Engineer: What surface of the target does this nanobody cover?

Analyst: A patch of strands and loops on an FG-GAP repeat-containing protein from Niabella. Every structure and binding outcome here is predicted, and none is measured.

Engineer: The target sequence is: MGNRFLKYLPGLLPLLVCLTAPAQSKVLSQIPEYGKSLADFIPAQYDTLAVVYGDLNKDGKDDAALALHHVKEDAYEMDAEPTRLLLVLFKDNTGYRVAGKSATALMCRHCGGIYGDPYASIDIQKGVLSVAHYGGSNWRWSIEEKFRYQSRAFVLIGTTTDSYFSGSDCAGEGVGDAGRKFKDTNWITGEQHVIERKDDCSLVKDKRQKINKGPLVKLEAYKR

The starting nanobody is: QVQLVESGGGSVQAGGSLRLSCAASGSIDDINVYGWYRQAPGKQRELVAAINNSGRIEYADFVKGRFTISRDNAKNTVYLQMNSLKPEDTAVYYCKADIIDRTLRLRFYDYWGQGTQVTVSS

Both are numbered sequentially, with no antibody scheme. Should the binder's CDR3 edits D98→K and L106→V go into affinity maturation?

Analyst: No, predicted binding falls sharply. D98 hydrogen-bonds to target Y115 and forms a salt bridge with target R140, while L106 rests against target Y134. Lysine may repel that arginine, but the variant has no reliable pose, and neither edit is isolated.

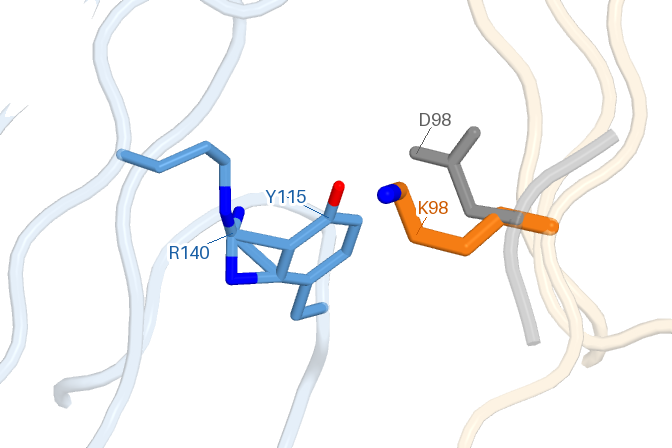
D98→K beside target Y115 and R140, with the old side chain gray, the new one orange and target residues blue. Only one of the repeated predictions is pictured each time, with dashes for its possible hydrogen bonds; some don't hold up in repeat predictions, and the text doesn't count them.

Engineer: How does I100→V in CDR3 affect recognition?

Analyst: Predicted recognition is essentially unchanged. The smaller valine still reaches the rings of target Y115 and Y134. The starting design remains the current lead.

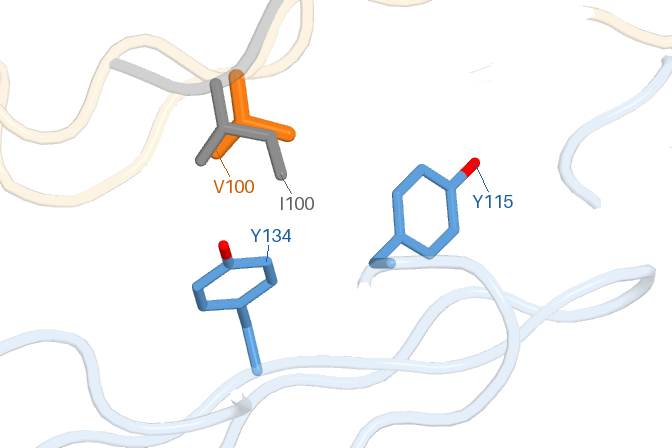
I100→V beside target Y115 and Y134.

Engineer: With N52→D in CDR2 and F108→Y in CDR3, how does the binder compare?

Analyst: It is predicted to bind far worse. N52 hydrogen-bonds to the backbone of target I114, whereas aspartate only grazes that loop. Y108 trades target Y115 for Y164, and the pose shifts. Either edit could be responsible.

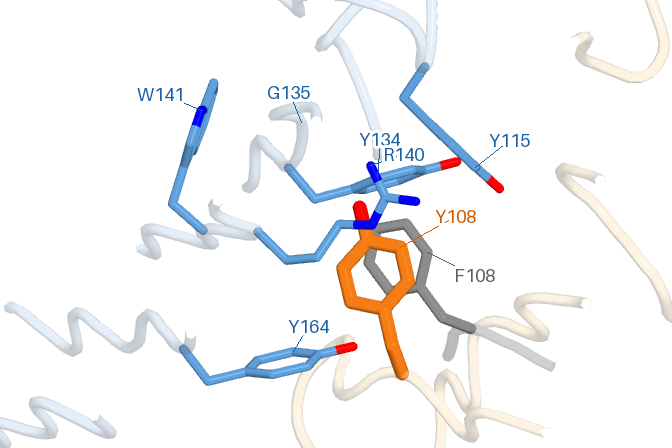
F108→Y among target residues including Y115, Y134, R140 and Y164.

Engineer: Does the CDR2 pair A50→S and N52→F gain or lose affinity?

Analyst: It loses a great deal of predicted affinity. Both original residues sit against target I114. Added polarity or bulk may spoil that fit, though no dependable pose shows how.

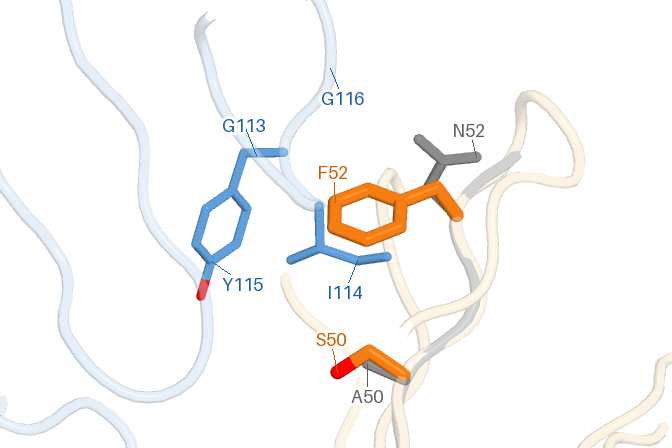
A50→S and N52→F laid onto the earlier pose, beside target G113 through G116.

Engineer: Would you keep or drop N32→K in CDR1 with S54→E in CDR2?

Analyst: Keep it; predicted binding improves, and this becomes the current lead. Neither old residue has a steady target contact. Now K32 lies against target Y115, and E54 forms a salt bridge with target R109. Together these plausibly outweigh binder R102 losing target Y134, but their shares are unknown.

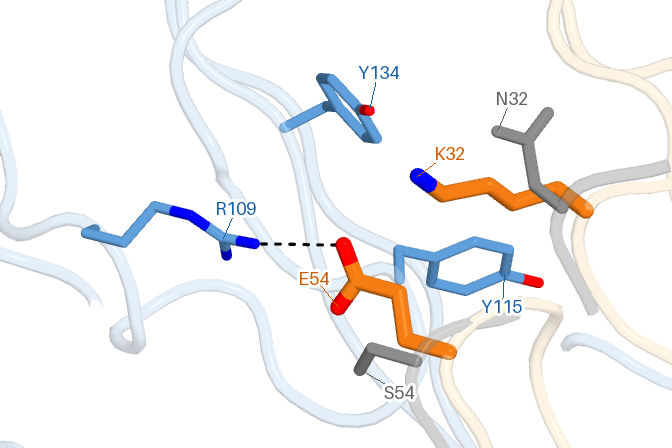
N32→K and S54→E with target R109, Y115 and Y134.

Engineer: Should D110→K in CDR3 go into maturation?

Analyst: It is optional, since predicted binding holds level, and it is not carried forward. The salt bridge to target R140 disappears, and lysine only brushes nearby residues. Binder R107 gains a bridge to target D177, which may compensate.

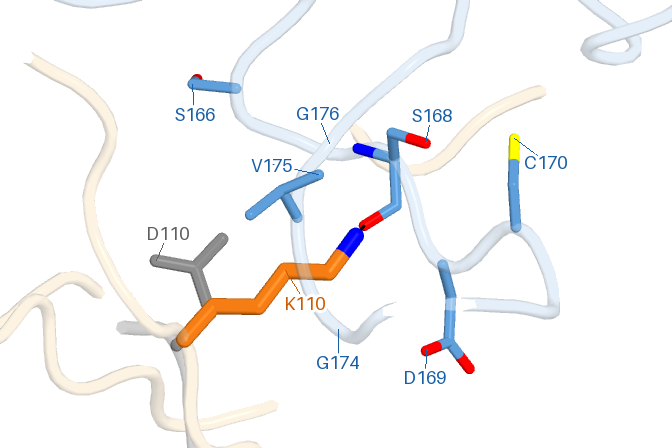
D110→K near target residues including S168, D169 and G174.

Engineer: What does R102→T in CDR3 do to recognition?

Analyst: Modelled recognition improves, so T102 joins K32 and E54 in the current lead. Threonine stays against target A120 but gives up arginine's hydrogen bonds to the backbone of target Y119 and A120. The contacts alone don't explain the gain.

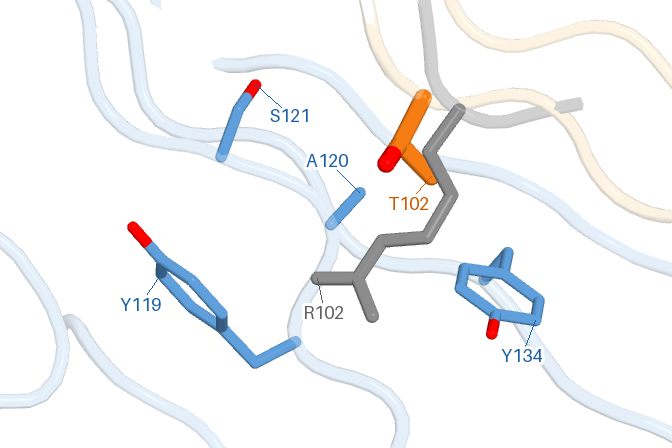
R102→T beside target Y119, A120, S121 and Y134.

Engineer: After D98→F in CDR3, how does binding compare with the current lead?

Analyst: It is predicted to be far worse. Phenylalanine touches target Y115 and R140 but supplies neither the hydrogen bond nor the salt bridge, and binder K32, N52 and R56 lose packing. This site appears to need polar pairing.

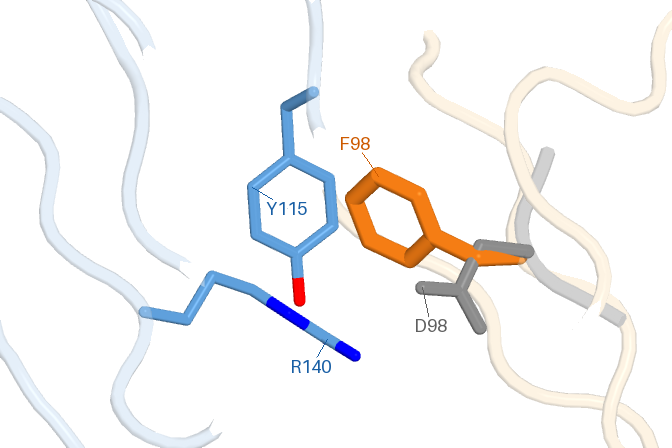
D98→F beside target Y115 and R140.

Engineer: Is affinity gained or lost with I100→M and F108→D in CDR3?

Analyst: Predicted affinity drops. M100 keeps both target tyrosines, Y115 and Y134. D108 leaves the first, hydrogen-bonds to the second and pairs with target R140. Meanwhile binder D110 loses its bridge to that arginine and binder D98 its hydrogen bond to target Y115, so the new acid may displace useful interactions.

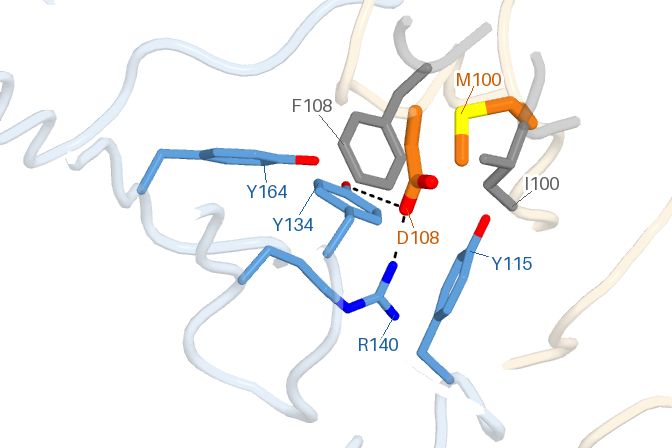
I100→M and F108→D with target Y115, Y134, R140 and Y164.

Engineer: Keep or drop L104→G in CDR3?

Analyst: Either way; computed binding hardly moves, and the current lead keeps leucine. Neither residue makes steady contact with the target, which probably explains the tolerance.

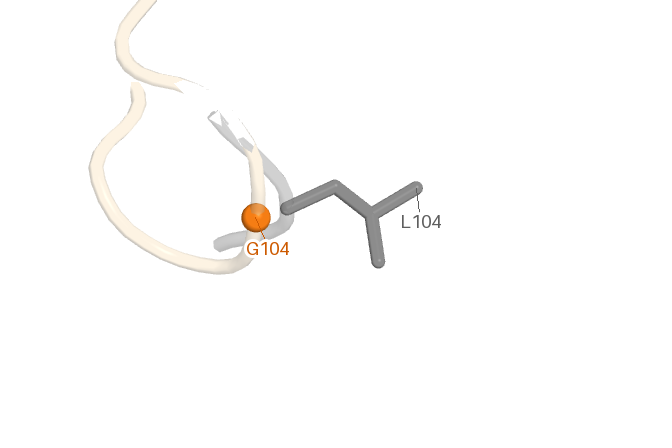
L104→G, with no target residue close enough to draw.

Engineer: Does I57→F in CDR2 belong in maturation?

Analyst: It is optional, with similar predicted binding, and is left out. Both side chains merely skim target I114, so the ring seems to add little. Binder R56 and F108 each lose some packing without evident cost.

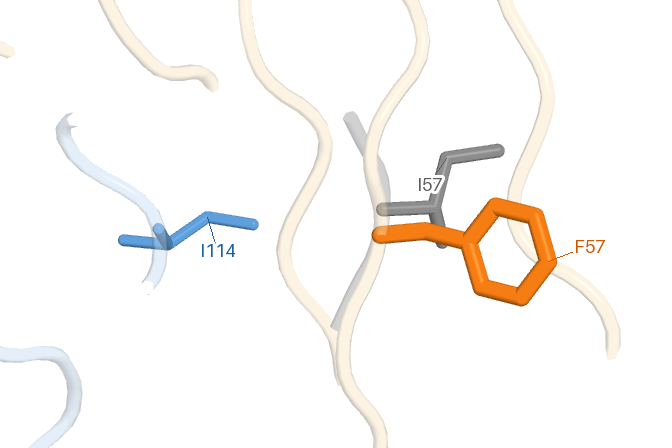
I57→F near target I114.

Engineer: How does recognition respond to D98→E with F108→Y in CDR3?

Analyst: Predicted recognition suffers badly. Glutamate keeps the bridge to target R140 but loses target Y115, while Y108 exchanges target R140 for V175. Charge alone may be insufficient at binder position 98, although F108→Y could also contribute.

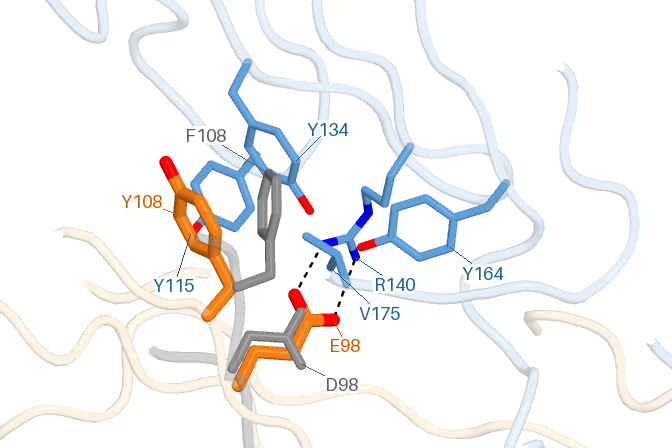
D98→E and F108→Y with target Y115, Y134, R140, Y164 and V175.

Engineer: How does the binder compare after N52→I alone in CDR2?

Analyst: It is expected to bind far worse. Isoleucine's side chain cannot make asparagine's hydrogen bond to the backbone of target I114. It meets target Y115 instead, and the pose shifts, bringing binder R56 near the like charge of target R109. N52 seems to hold this loop in register.

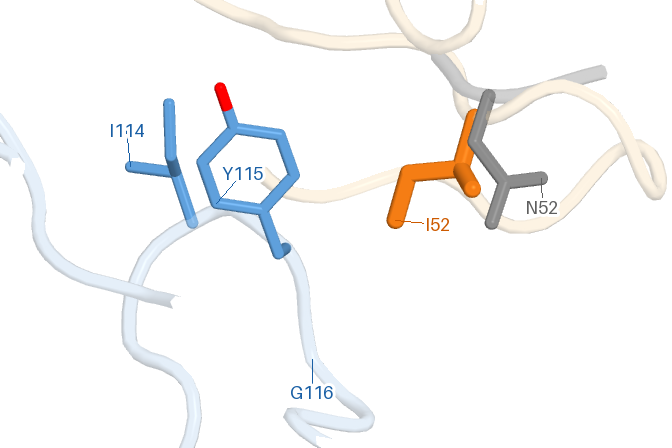
N52→I beside target I114, Y115 and G116, with the old binder laid onto the new pose.

Engineer: Do D98→Q and T102→L in CDR3 raise or lower affinity?

Analyst: They lower predicted affinity. Glutamine hydrogen-bonds to target Y115 and R140 but lacks the charge for a salt bridge. Leucine retains target A120 and adds Y134. The missing charge is a plausible cause, though the edits are not separated.

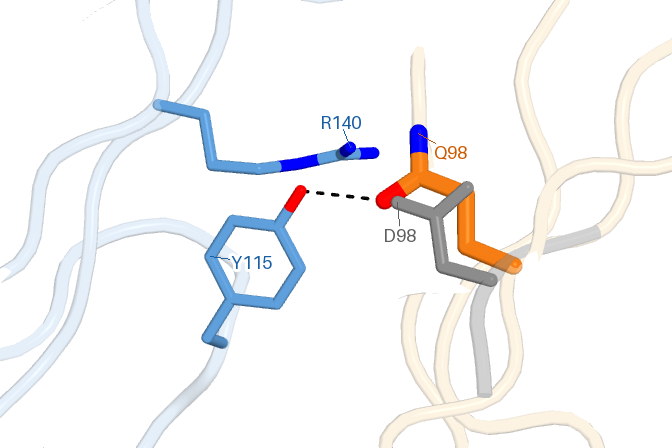
D98→Q beside target Y115 and R140.

Engineer: Would you keep D110→T in CDR3?

Analyst: Drop it; modelled binding suffers greatly. The salt bridge to target R140 becomes a hydrogen bond, and binder T102 loses target A120. The lysine variant also loses this bridge, but it gains another through binder R107, which may account for the difference.

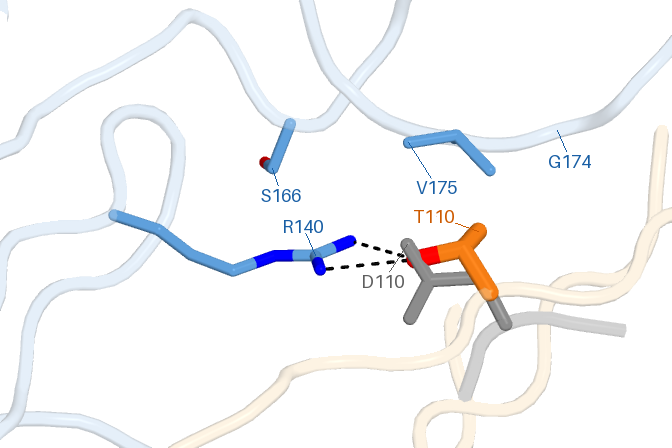
D110→T near target R140, S166, G174 and V175.

Engineer: Should V33→R in CDR1 and A50→L in CDR2 go into maturation?

Analyst: No, they are predicted to weaken binding. Both small originals contact target I114. R33 leaves it and hydrogen-bonds to target Y115, S166 and the S137 backbone. L50 keeps it and also reaches target S137, while binder R56 loses its packing there. The bulk may disturb the fit despite the added bonds.

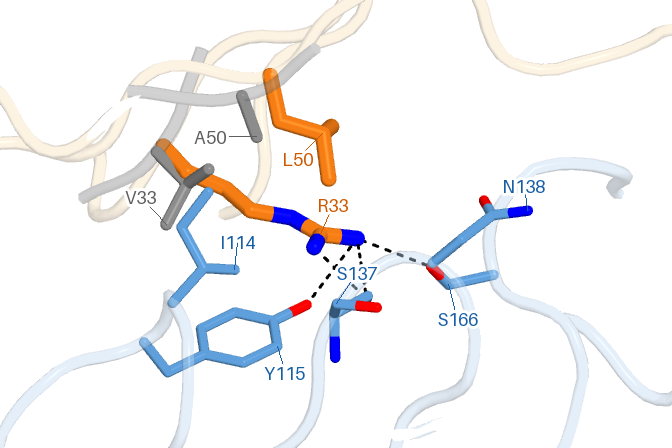
V33→R and A50→L with target I114, Y115, S137, N138 and S166.

Engineer: Which design comes out best overall?

Analyst: The one carrying N32→K, S54→E and R102→T, which has a confidently modelled interface and is predicted to bind far better than the start.

Its sequence is: QVQLVESGGGSVQAGGSLRLSCAASGSIDDIKVYGWYRQAPGKQRELVAAINNEGRIEYADFVKGRFTISRDNAKNTVYLQMNSLKPEDTAVYYCKADIIDTTLRLRFYDYWGQGTQVTVSS

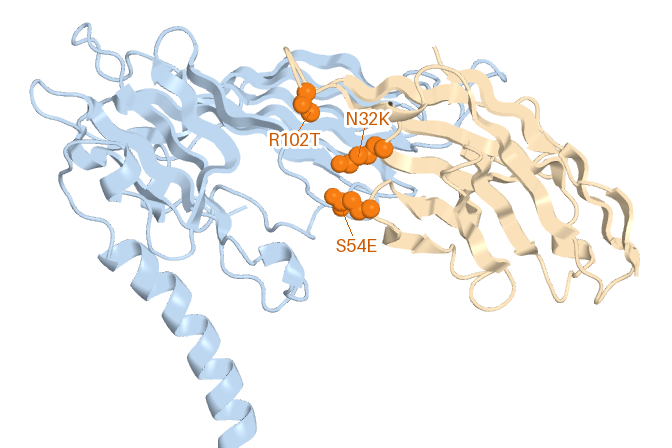
The final complex, with the target pale blue, the binder pale orange and side chains that differ from the start as orange spheres.

Engineer: What does this target want from a binder?

Analyst: The predictions favor a close fit around target I114 and Y115, with small side chains at binder positions 33 and 50 and asparagine at 52 to bond to the loop's backbone. They favor aspartate at binder position 98, where it engages both target Y115 and R140. Binder D110 also pairs with that arginine, and removing its bridge without a replacement looks costly.

Hydrophobic side chains at binder positions 100 and 108 cover target Y115 and Y134, with valine serving about as well as isoleucine at 100. The binder's framework residues Y37, L47 and W112 add contacts, but no variant tests them. Around this core, the predictions favor binder K32 and E54 as a pair, reaching target Y115 and R109, and threonine over arginine at binder position 102.

They argue against replacing the binder's N52 or D98, enlarging its positions 33 and 50 together, or adding polar contacts at the expense of those already in place.